# A minibinder against an Oceanospirillales esterase-family protein

The target was a phospholipase/carboxylesterase/thioesterase domain-containing protein from Oceanospirillales, and the starting design was an 88-residue minibinder.

Target sequence, possibly a single domain: MSDNDQIVINPAGDAPADACMIILHGLGADGRDFEPVARMMPRPDYAQVRFIMPHAPRLPVTVNGGMVMPAWYDILEMSLDRRVDEQQLRQSAQRIQAIIGEQIAAGIDSRRILVSGFSQGGAVAYEAALSFEQPLGGLLAMSTYLATADSIELAEANREMPIEIHHGNMDPVVPEALGRAAHSRLESLGYTPRYRQYPMAHAVCPQQIADIGEWMVSRLSQ

Starting design: GLSPERLALLIDSISKIAKNLINHDSDEPAIEGKLDGKPHRIDLDDVKKRAEAIAPASSPDHRKVIADLFLDDARKILGLPDDFEFPI

Predicted complex (target, then binder):
Amino acid sequence: MSDNDQIVINPAGDAPADACMIILHGLGADGRDFEPVARMMPRPDYAQVRFIMPHAPRLPVTVNGGMVMPAWYDILEMSLDRRVDEQQLRQSAQRIQAIIGEQIAAGIDSRRILVSGFSQGGAVAYEAALSFEQPLGGLLAMSTYLATADSIELAEANREMPIEIHHGNMDPVVPEALGRAAHSRLESLGYTPRYRQYPMAHAVCPQQIADIGEWMVSRLSQ
Amino acid sequence: GLSPERLALLIDSISKIAKNLINHDSDEPAIEGKLDGKPHRIDLDDVKKRAEAIAPASSPDHRKVIADLFLDDARKILGLPDDFEFPI
């Protein structure tokens, strides 16, 4: 797979991968944004993890004045509920599901595949993981919102999937209220997400990176 | 004007683009659009031409100068001070 579509970090020493973590970047960034985070992750003996960080295509973004930039979907309004182009969001989620399918076809147990995303990428991660028809190891949603709460077709296969939600309490880009709303909505839908708050803006902090590592290890130790 | 939330999103988005310009070569097309009905344009080919005069492509500073000039153009579009620091 070329650097034109995604960044891939394979396990060391030509060991075959037996687990996968997909990490989706935020608006304006690309797949390289989380590469340092992936390289900092623990490498336990029981998990040969492949990290996959796809690049979003370039799209005009309405709330940014139509500026063309890397984006998973268009943002139509900055209302409290944040109106988005749901067709583009679902198309991005389907691309992520195709990547998951390729990993399963390559021999990775679906229960050892983790889906994660930051900001706009987190909204895509929600749609991709919660609607996927095979059981996944976990979903990590960072500084984001559940954009498709009213329209998503939830898959029975992932009713029990662990969900981790992280958010900065000083986030001016995605107010924490949106992360809290996602948590509450998931609880009302029967999920049991774990929520972690950090003293930061729209960012990823060092304690959070450590917690991501602990979360990954916990998901893959089972 | 722009609401504080939209401005924060724009600043964050532009900062990410600038970081990409610093860290790797980019052949992306011009960035253009409208803010509050007014057209705005950053022509990356023009930015790269201006950067070449300061730090040519052979210089280790080349990508940094491209990003700096891009951010200068962005400050003007957003009405930010000349010394506004983008979070990169």
């Amino acid at each position: 797979m070329s650097d034109n579509d995604q960044i891939v970090i394979n396990p060391a020493g030509d060991a075959p991968a037996d687990a996968c973590m997909i990490i989706l970047h935020g608006l304006g960034a690309d797949g390289r944004d989380f590469e340092p985070v992936a390289r900092m992750m623990p490498r336990p003996d029981y998990a040969q993890v492949r990290f996959i960080m796809p690049h979003a295509p370039r799209l005009p973004v309405t709330v940014n004045g139509g500026m063309v930039m890397p984006a998973w979907y268009d943002i139509l309004e900055m209302s409290l509920d944040r109106r988005v182009d749901e067709q583009q969001l679902r198309q991005s989620a389907q691309r992520i599901q195709a990547i998951i399918g390729e990993q399963i076809a390559a021999g990775i147990d679906s229960r050892r595949i983790l889906v994660s995303g930051f900001s706009q990428g987190g909204a895509v991660a929600y749609e991709a993981a919660l609607s996927f028809e095979q059981p996944l190891g976990g979903l990590l949603a960072m500084s984001t919102y559940l954009a498709t709460a009213d329209s998503i077709e939830l898959a029975e296969a992932n009713r029990e999937m662990p969900i981790e939600i992280h958010h900065g309490n000083m986030d001016p880009v995605v107010p924490e209220a949106l992360g809290r709303a996602a948590h509450s909505r998931l609880e009302s839908l029967g999920y049991t997400p774990r929520y972690r708050q950090y003293p930061m803006a729209h960012a990823v902090c060092p304690q959070q990176i450590a917690d991501i590592g602990e979360w990954m290890v916990s998901r893959l130790s089972q | 004007g722009l609401s504080p939330e939209r401005l924060a999103l724009l600043i964050d988005s532009i900062s990410k683009i600038a970081k990409n310009l610093i860290n790797h070569d980019s052949d992306e097309p011009a960035i253009e659009g409208k803010l509050d009905g007014k057209p705005h344009r950053i022509d990356l080919d023009d930015v790269k031409k201006r950067a070449e005069a300061i730090a040519p492509a052979s210089s280790p500073d080349h990508r940094k100068v491209i990003a700096d000039l891009f951010l200068d153009d962005a400050r003007k579009i957003l009405g930010l001070p000349d010394d506004f620091e983008f979070p990169i």

The binder laid its first helix across several target loops, meeting the nonpolar target residues Leu27, Met78 and Val173. A binder loop reached target Arg32 and Arg58, and the following strand ran past target Gly65 and Met67. All structures and binding effects described here were computed, not measured in a laboratory.

## 1. Ile31Lys

Ile31, on the binder's first strand, rested against target Met67. I'd call Ile31Lys a heavy loser for predicted binding. The variant could not be placed reliably on the target. Probably a charged amine was a poor partner for the nonpolar methionine.

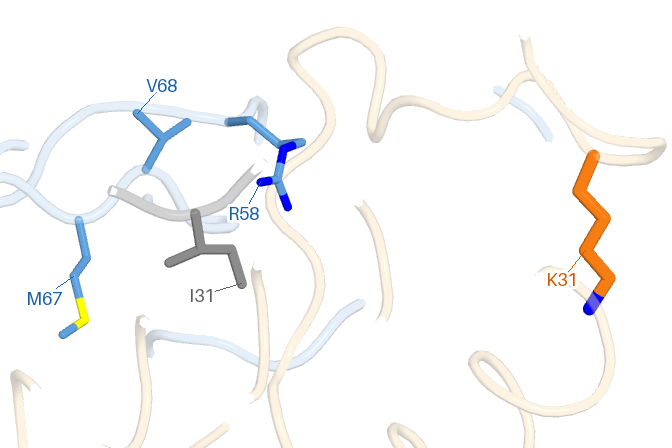
Ile31Lys laid onto the earlier pose, with the old side chain gray, the new one orange, and target Arg58, Met67 and Val68 blue. Dashes in these pictures mark polar contacts in a single prediction; some don't hold up in repeat predictions, and the text doesn't count them.

## 2. Glu28Asp

Glu28, in a binder loop, formed a salt bridge with target Arg58. Under Glu28Asp, the interface was predicted to become much weaker. No dependable binding arrangement emerged. Aspartate keeps the charge but is one methylene shorter, so charge alone was apparently insufficient.

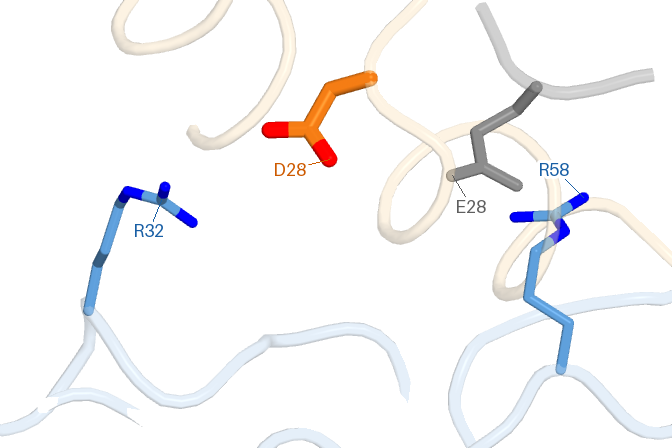
Glu28Asp overlaid on the earlier pose, with target Arg32 and Arg58.

## 3. Asn20Glu

Asn20, on the binder's first helix, hydrogen-bonded to the backbone of target Gly28. Predicted binding with Asn20Glu worsened sharply, and the binder's position became uncertain. Glutamate lacks the amide's hydrogen-bond donor, and its charge may also have been unwelcome near target Asp30.

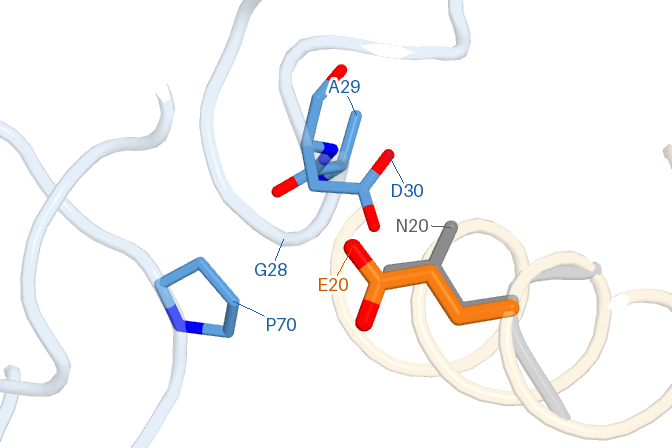
Asn20Glu overlaid on the earlier pose, with target Gly28, Ala29, Asp30 and Pro70.

## 4. Glu28Lys

This change reversed the charge of binder Glu28, the partner of target Arg58. I'd call Glu28Lys a loser for modelled binding, by a wide margin. There was no trustworthy complex to inspect, but repulsion between lysine and arginine was a plausible cause.

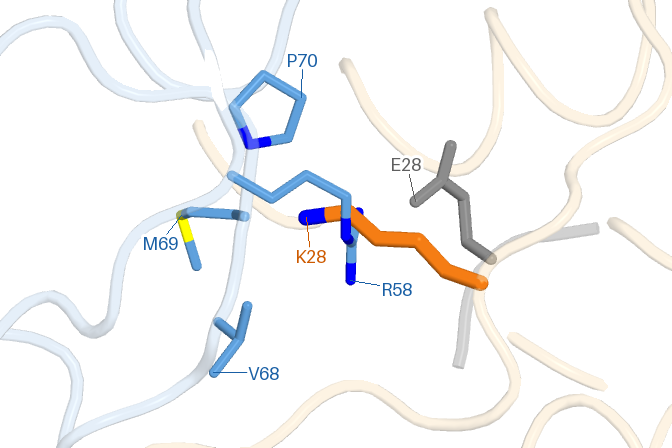
Glu28Lys overlaid on the earlier pose, with target Arg58, Val68, Met69 and Pro70.

## 5. Glu28Val

Here binder Glu28, with its salt bridge to target Arg58, gave way to a small nonpolar residue. Under Glu28Val, the predicted interface became neither appreciably stronger nor weaker, and the starting design remained the running best.

Valine lay against target Arg58, so the salt bridge appeared dispensable. Nonpolar contact may have compensated in a way that neither the short, polar aspartate nor the positive lysine could.

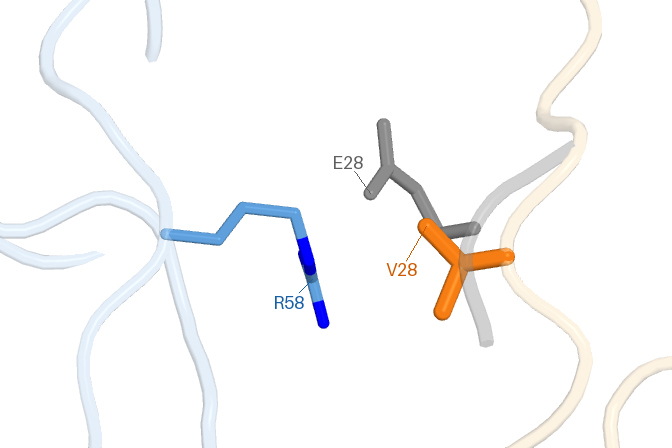
Glu28Val beside target Arg58.

## 6. Leu9Phe

Leu9, on the binder's first helix, sat among target Leu27, Met78 and Val173. Computed binding with Leu9Phe worsened. The ring kept those partners and also reached target Val63, Asn64 and Ile75. These added contacts did not explain the loss, though the larger, rigid side chain may have crowded the site.

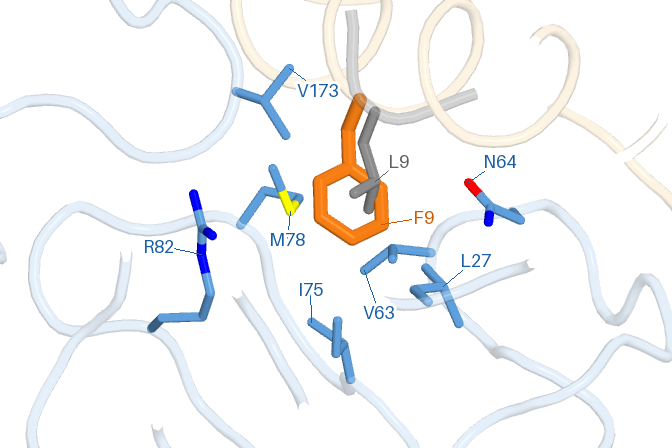
Leu9Phe among target Leu27, Val63, Asn64, Ile75, Met78, Arg82 and Val173.

## 7. Leu9Thr

Threonine replaced the same binder leucine, between target Leu27, Met78 and Val173. I'd call Leu9Thr a severe loser for expected binding. The variant found no convincing seat. Smaller, more polar and less suited to a helix, threonine probably filled this hydrophobic site poorly.

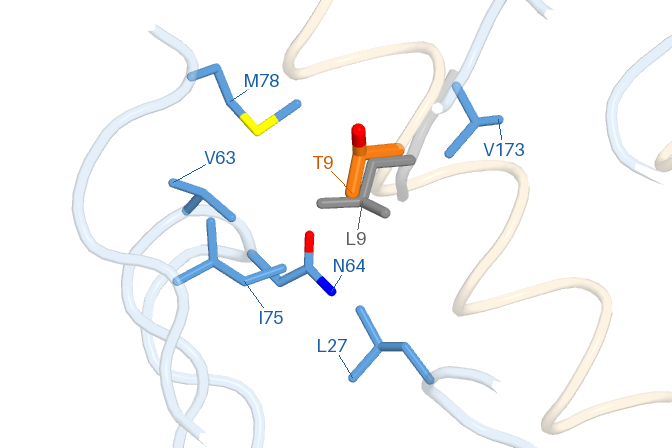
Leu9Thr with target Leu27, Val63, Asn64, Ile75, Met78 and Val173.

## 8. Ile14Phe

Ile14, on the binder's first helix, had no consistent contact with the target. Under Ile14Phe, the modelled interface became stronger, and this variant became the running best.

Phenylalanine reached target Met67. Aromatic rings associate favorably with methionine's sulfur and adjoining carbons, and this one seemed to span a gap that isoleucine had left open.

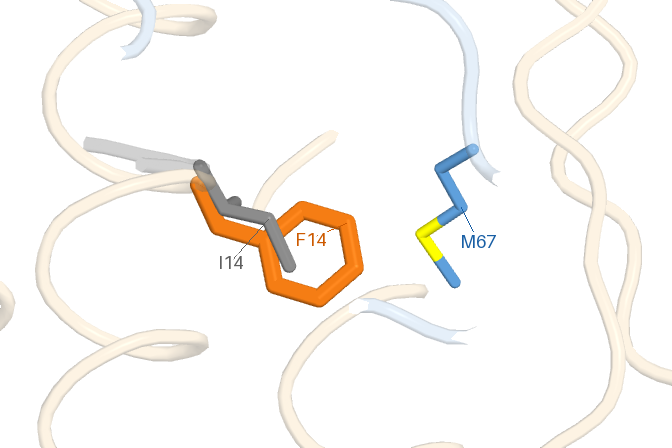
Ile14Phe beside target Met67.

## 9. Phe14Asn

The binder's new Phe14, touching target Met67, was exchanged for asparagine. Predicted binding with Phe14Asn worsened greatly, leaving no reliable picture of the complex. A short polar amide presumably offered neither the ring's reach nor the nonpolar character that phenylalanine shared with isoleucine.

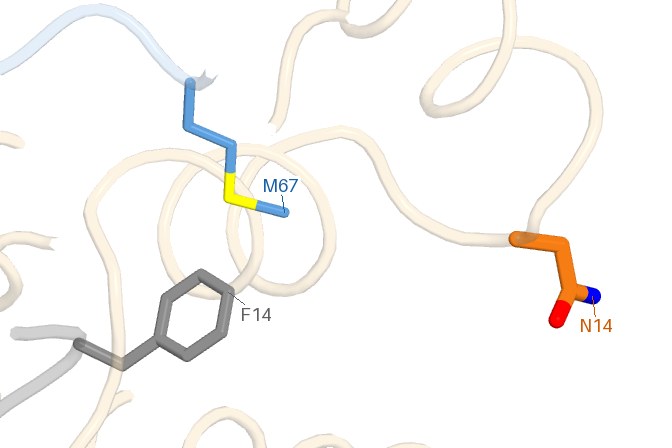
Phe14Asn overlaid on the earlier pose, with target Met67.

## 10. Lys16Glu

Lys16, on the binder's first helix, lay across target Gly28 and Ala29. I'd call Lys16Glu a major loser for predicted binding. How the variant sat was unresolved. With target Asp30 and Asp33 nearby, repulsion of the added negative charge was a reasonable inference, as with Asn20Glu.

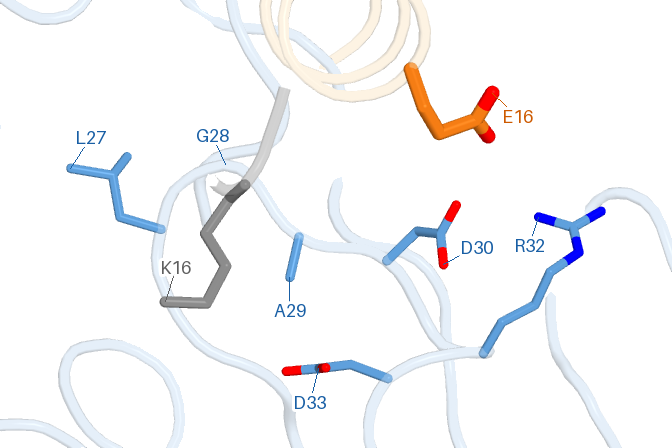
Lys16Glu overlaid on the earlier pose, with target Leu27, Gly28, Ala29, Asp30, Arg32 and Asp33.

## 11. Leu9Tyr

In the running best, binder Leu9 touched target Leu27 and Met78. Under Leu9Tyr, the computed interface became far weaker.

Tyrosine kept both partners and added target Val63, Asn64, Ile75 and Val173. Elsewhere, however, binder Arg6, Ala8 and Lys16 lost contact with target Met78, Val173 and Ala29, respectively. The bulky ring may have shifted the helix, and its hydroxyl may have been costly to bury.

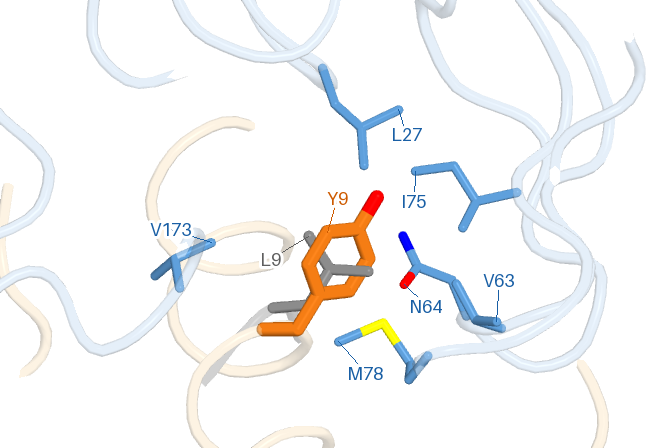
Leu9Tyr among target Leu27, Val63, Asn64, Ile75, Met78 and Val173.

## 12. Asp12Leu

Asp12, on the binder's first helix, leaned against target Val173. Modelled binding with Asp12Leu worsened substantially.

Leucine only grazed target Val173 and His202. Hydrogen bonds also disappeared between binder Asn20 and target Gly28, and between binder His24 and target Asp30. These distant losses suggested a change in how the helix sat, although the local contacts did not reveal why.

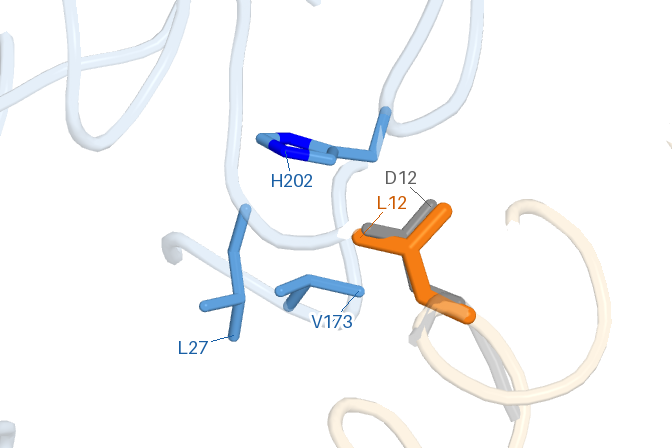
Asp12Leu with target Leu27, Val173 and His202.

## 13. Gly33Met

Gly33, on the binder's first strand, made only glancing contact with target Gly65 and Met67. I'd call Gly33Met a winner for predicted binding, and it joined Ile14Phe in the running best.

Methionine settled against both target residues, probably supplying nonpolar surface where glycine had no side chain. Binder Glu5 also gained contact with target Met78, while binder Glu28 lost its close packing with target Arg58 but kept the salt bridge.

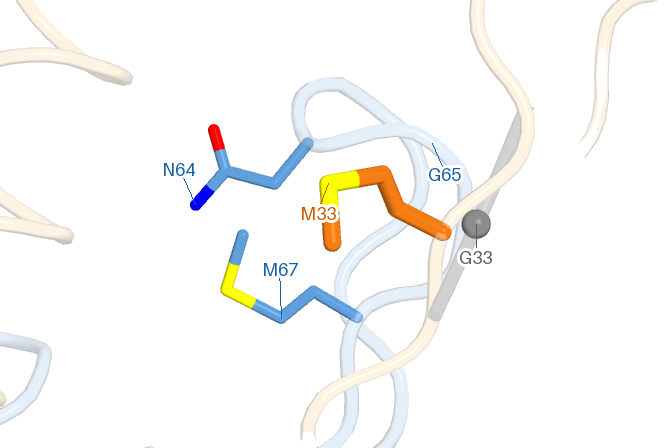
Gly33Met with target Asn64, Gly65 and Met67.

## 14. Arg6Phe

Arg6, early in the binder's first helix, hydrogen-bonded to the backbone of target Val63 and touched target Met78. Expected binding with Arg6Phe roughly held, and the running best kept arginine.

The ring contacted both target residues, and binder Leu9 gained contact with target Asn64. The new packing may have offset the lost hydrogen bond.

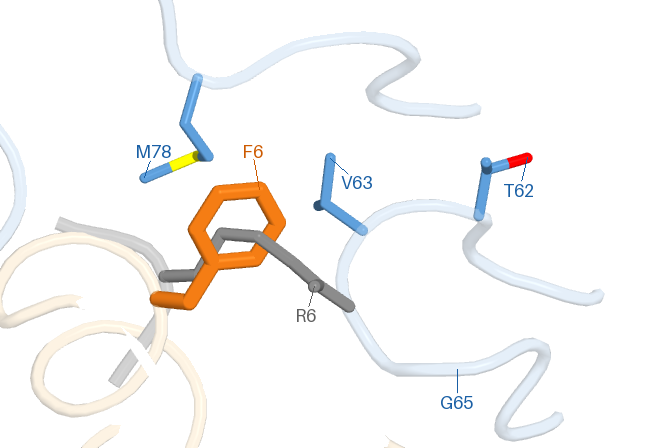
Arg6Phe with target Thr62, Val63, Gly65 and Met78.

## 15. Met33Lys

Binder Met33 lay against target Gly65 and Met67. Under Met33Lys, the interface was predicted to become much weaker.

Lysine retained only target Gly65. Binder Ile31 also parted from target Met67, and binder Glu5 from target Met78. Since lysine is similarly long and flexible, methionine's advantage over glycine probably depended on its nonpolar character as well as its reach.

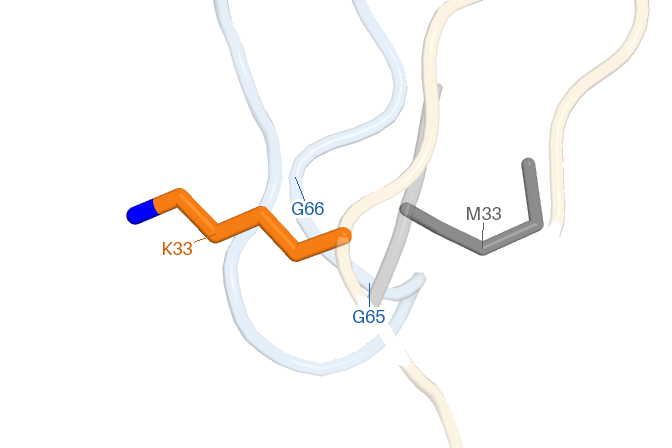
Met33Lys with target Gly65 and Gly66, the old binder laid onto the new pose.

## What the target wants from a binder

The best design overall was Ile14Phe + Gly33Met. It was predicted to bind far better than the starting design, and its interface was modelled with confidence.

Final design: GLSPERLALLIDSFSKIAKNLINHDSDEPAIEMKLDGKPHRIDLDDVKKRAEAIAPASSPDHRKVIADLFLDDARKILGLPDDFEFPI

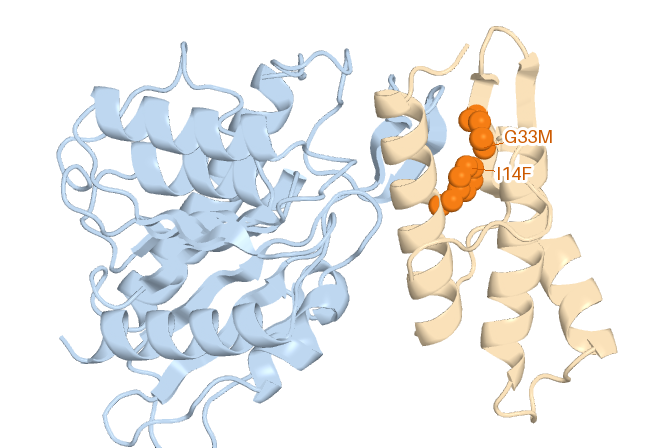
The final complex, with the target pale blue, the binder pale orange, and the side chains from Ile14Phe + Gly33Met as orange spheres.

The predictions favored nonpolar side chains around target Met67: phenylalanine at binder position 14, isoleucine at 31 and methionine at 33. The polar or charged replacement tried at each was very costly. Near target Leu27 and Met78, fit seemed to matter more than bulk, with binder Leu9 preferred over threonine, phenylalanine and tyrosine.

Along the binder's helix, the predictions favored keeping Asp12 over leucine, and keeping Lys16 and Asn20 over glutamate beside the target's Gly28–Asp30 loop. Binder position 6 accepted arginine or phenylalanine, while position 28 accepted glutamate or valine but not aspartate or lysine.

The final model also retained a hydrogen bond from binder Ser13 to target Asn64, a salt bridge from binder Lys19 to target Asp33, and a backbone hydrogen bond from binder Lys34 to target Gly65, though no variant tested them. Overall, the predictions favored preserving the helix's fit while extending nonpolar contact around target Met67.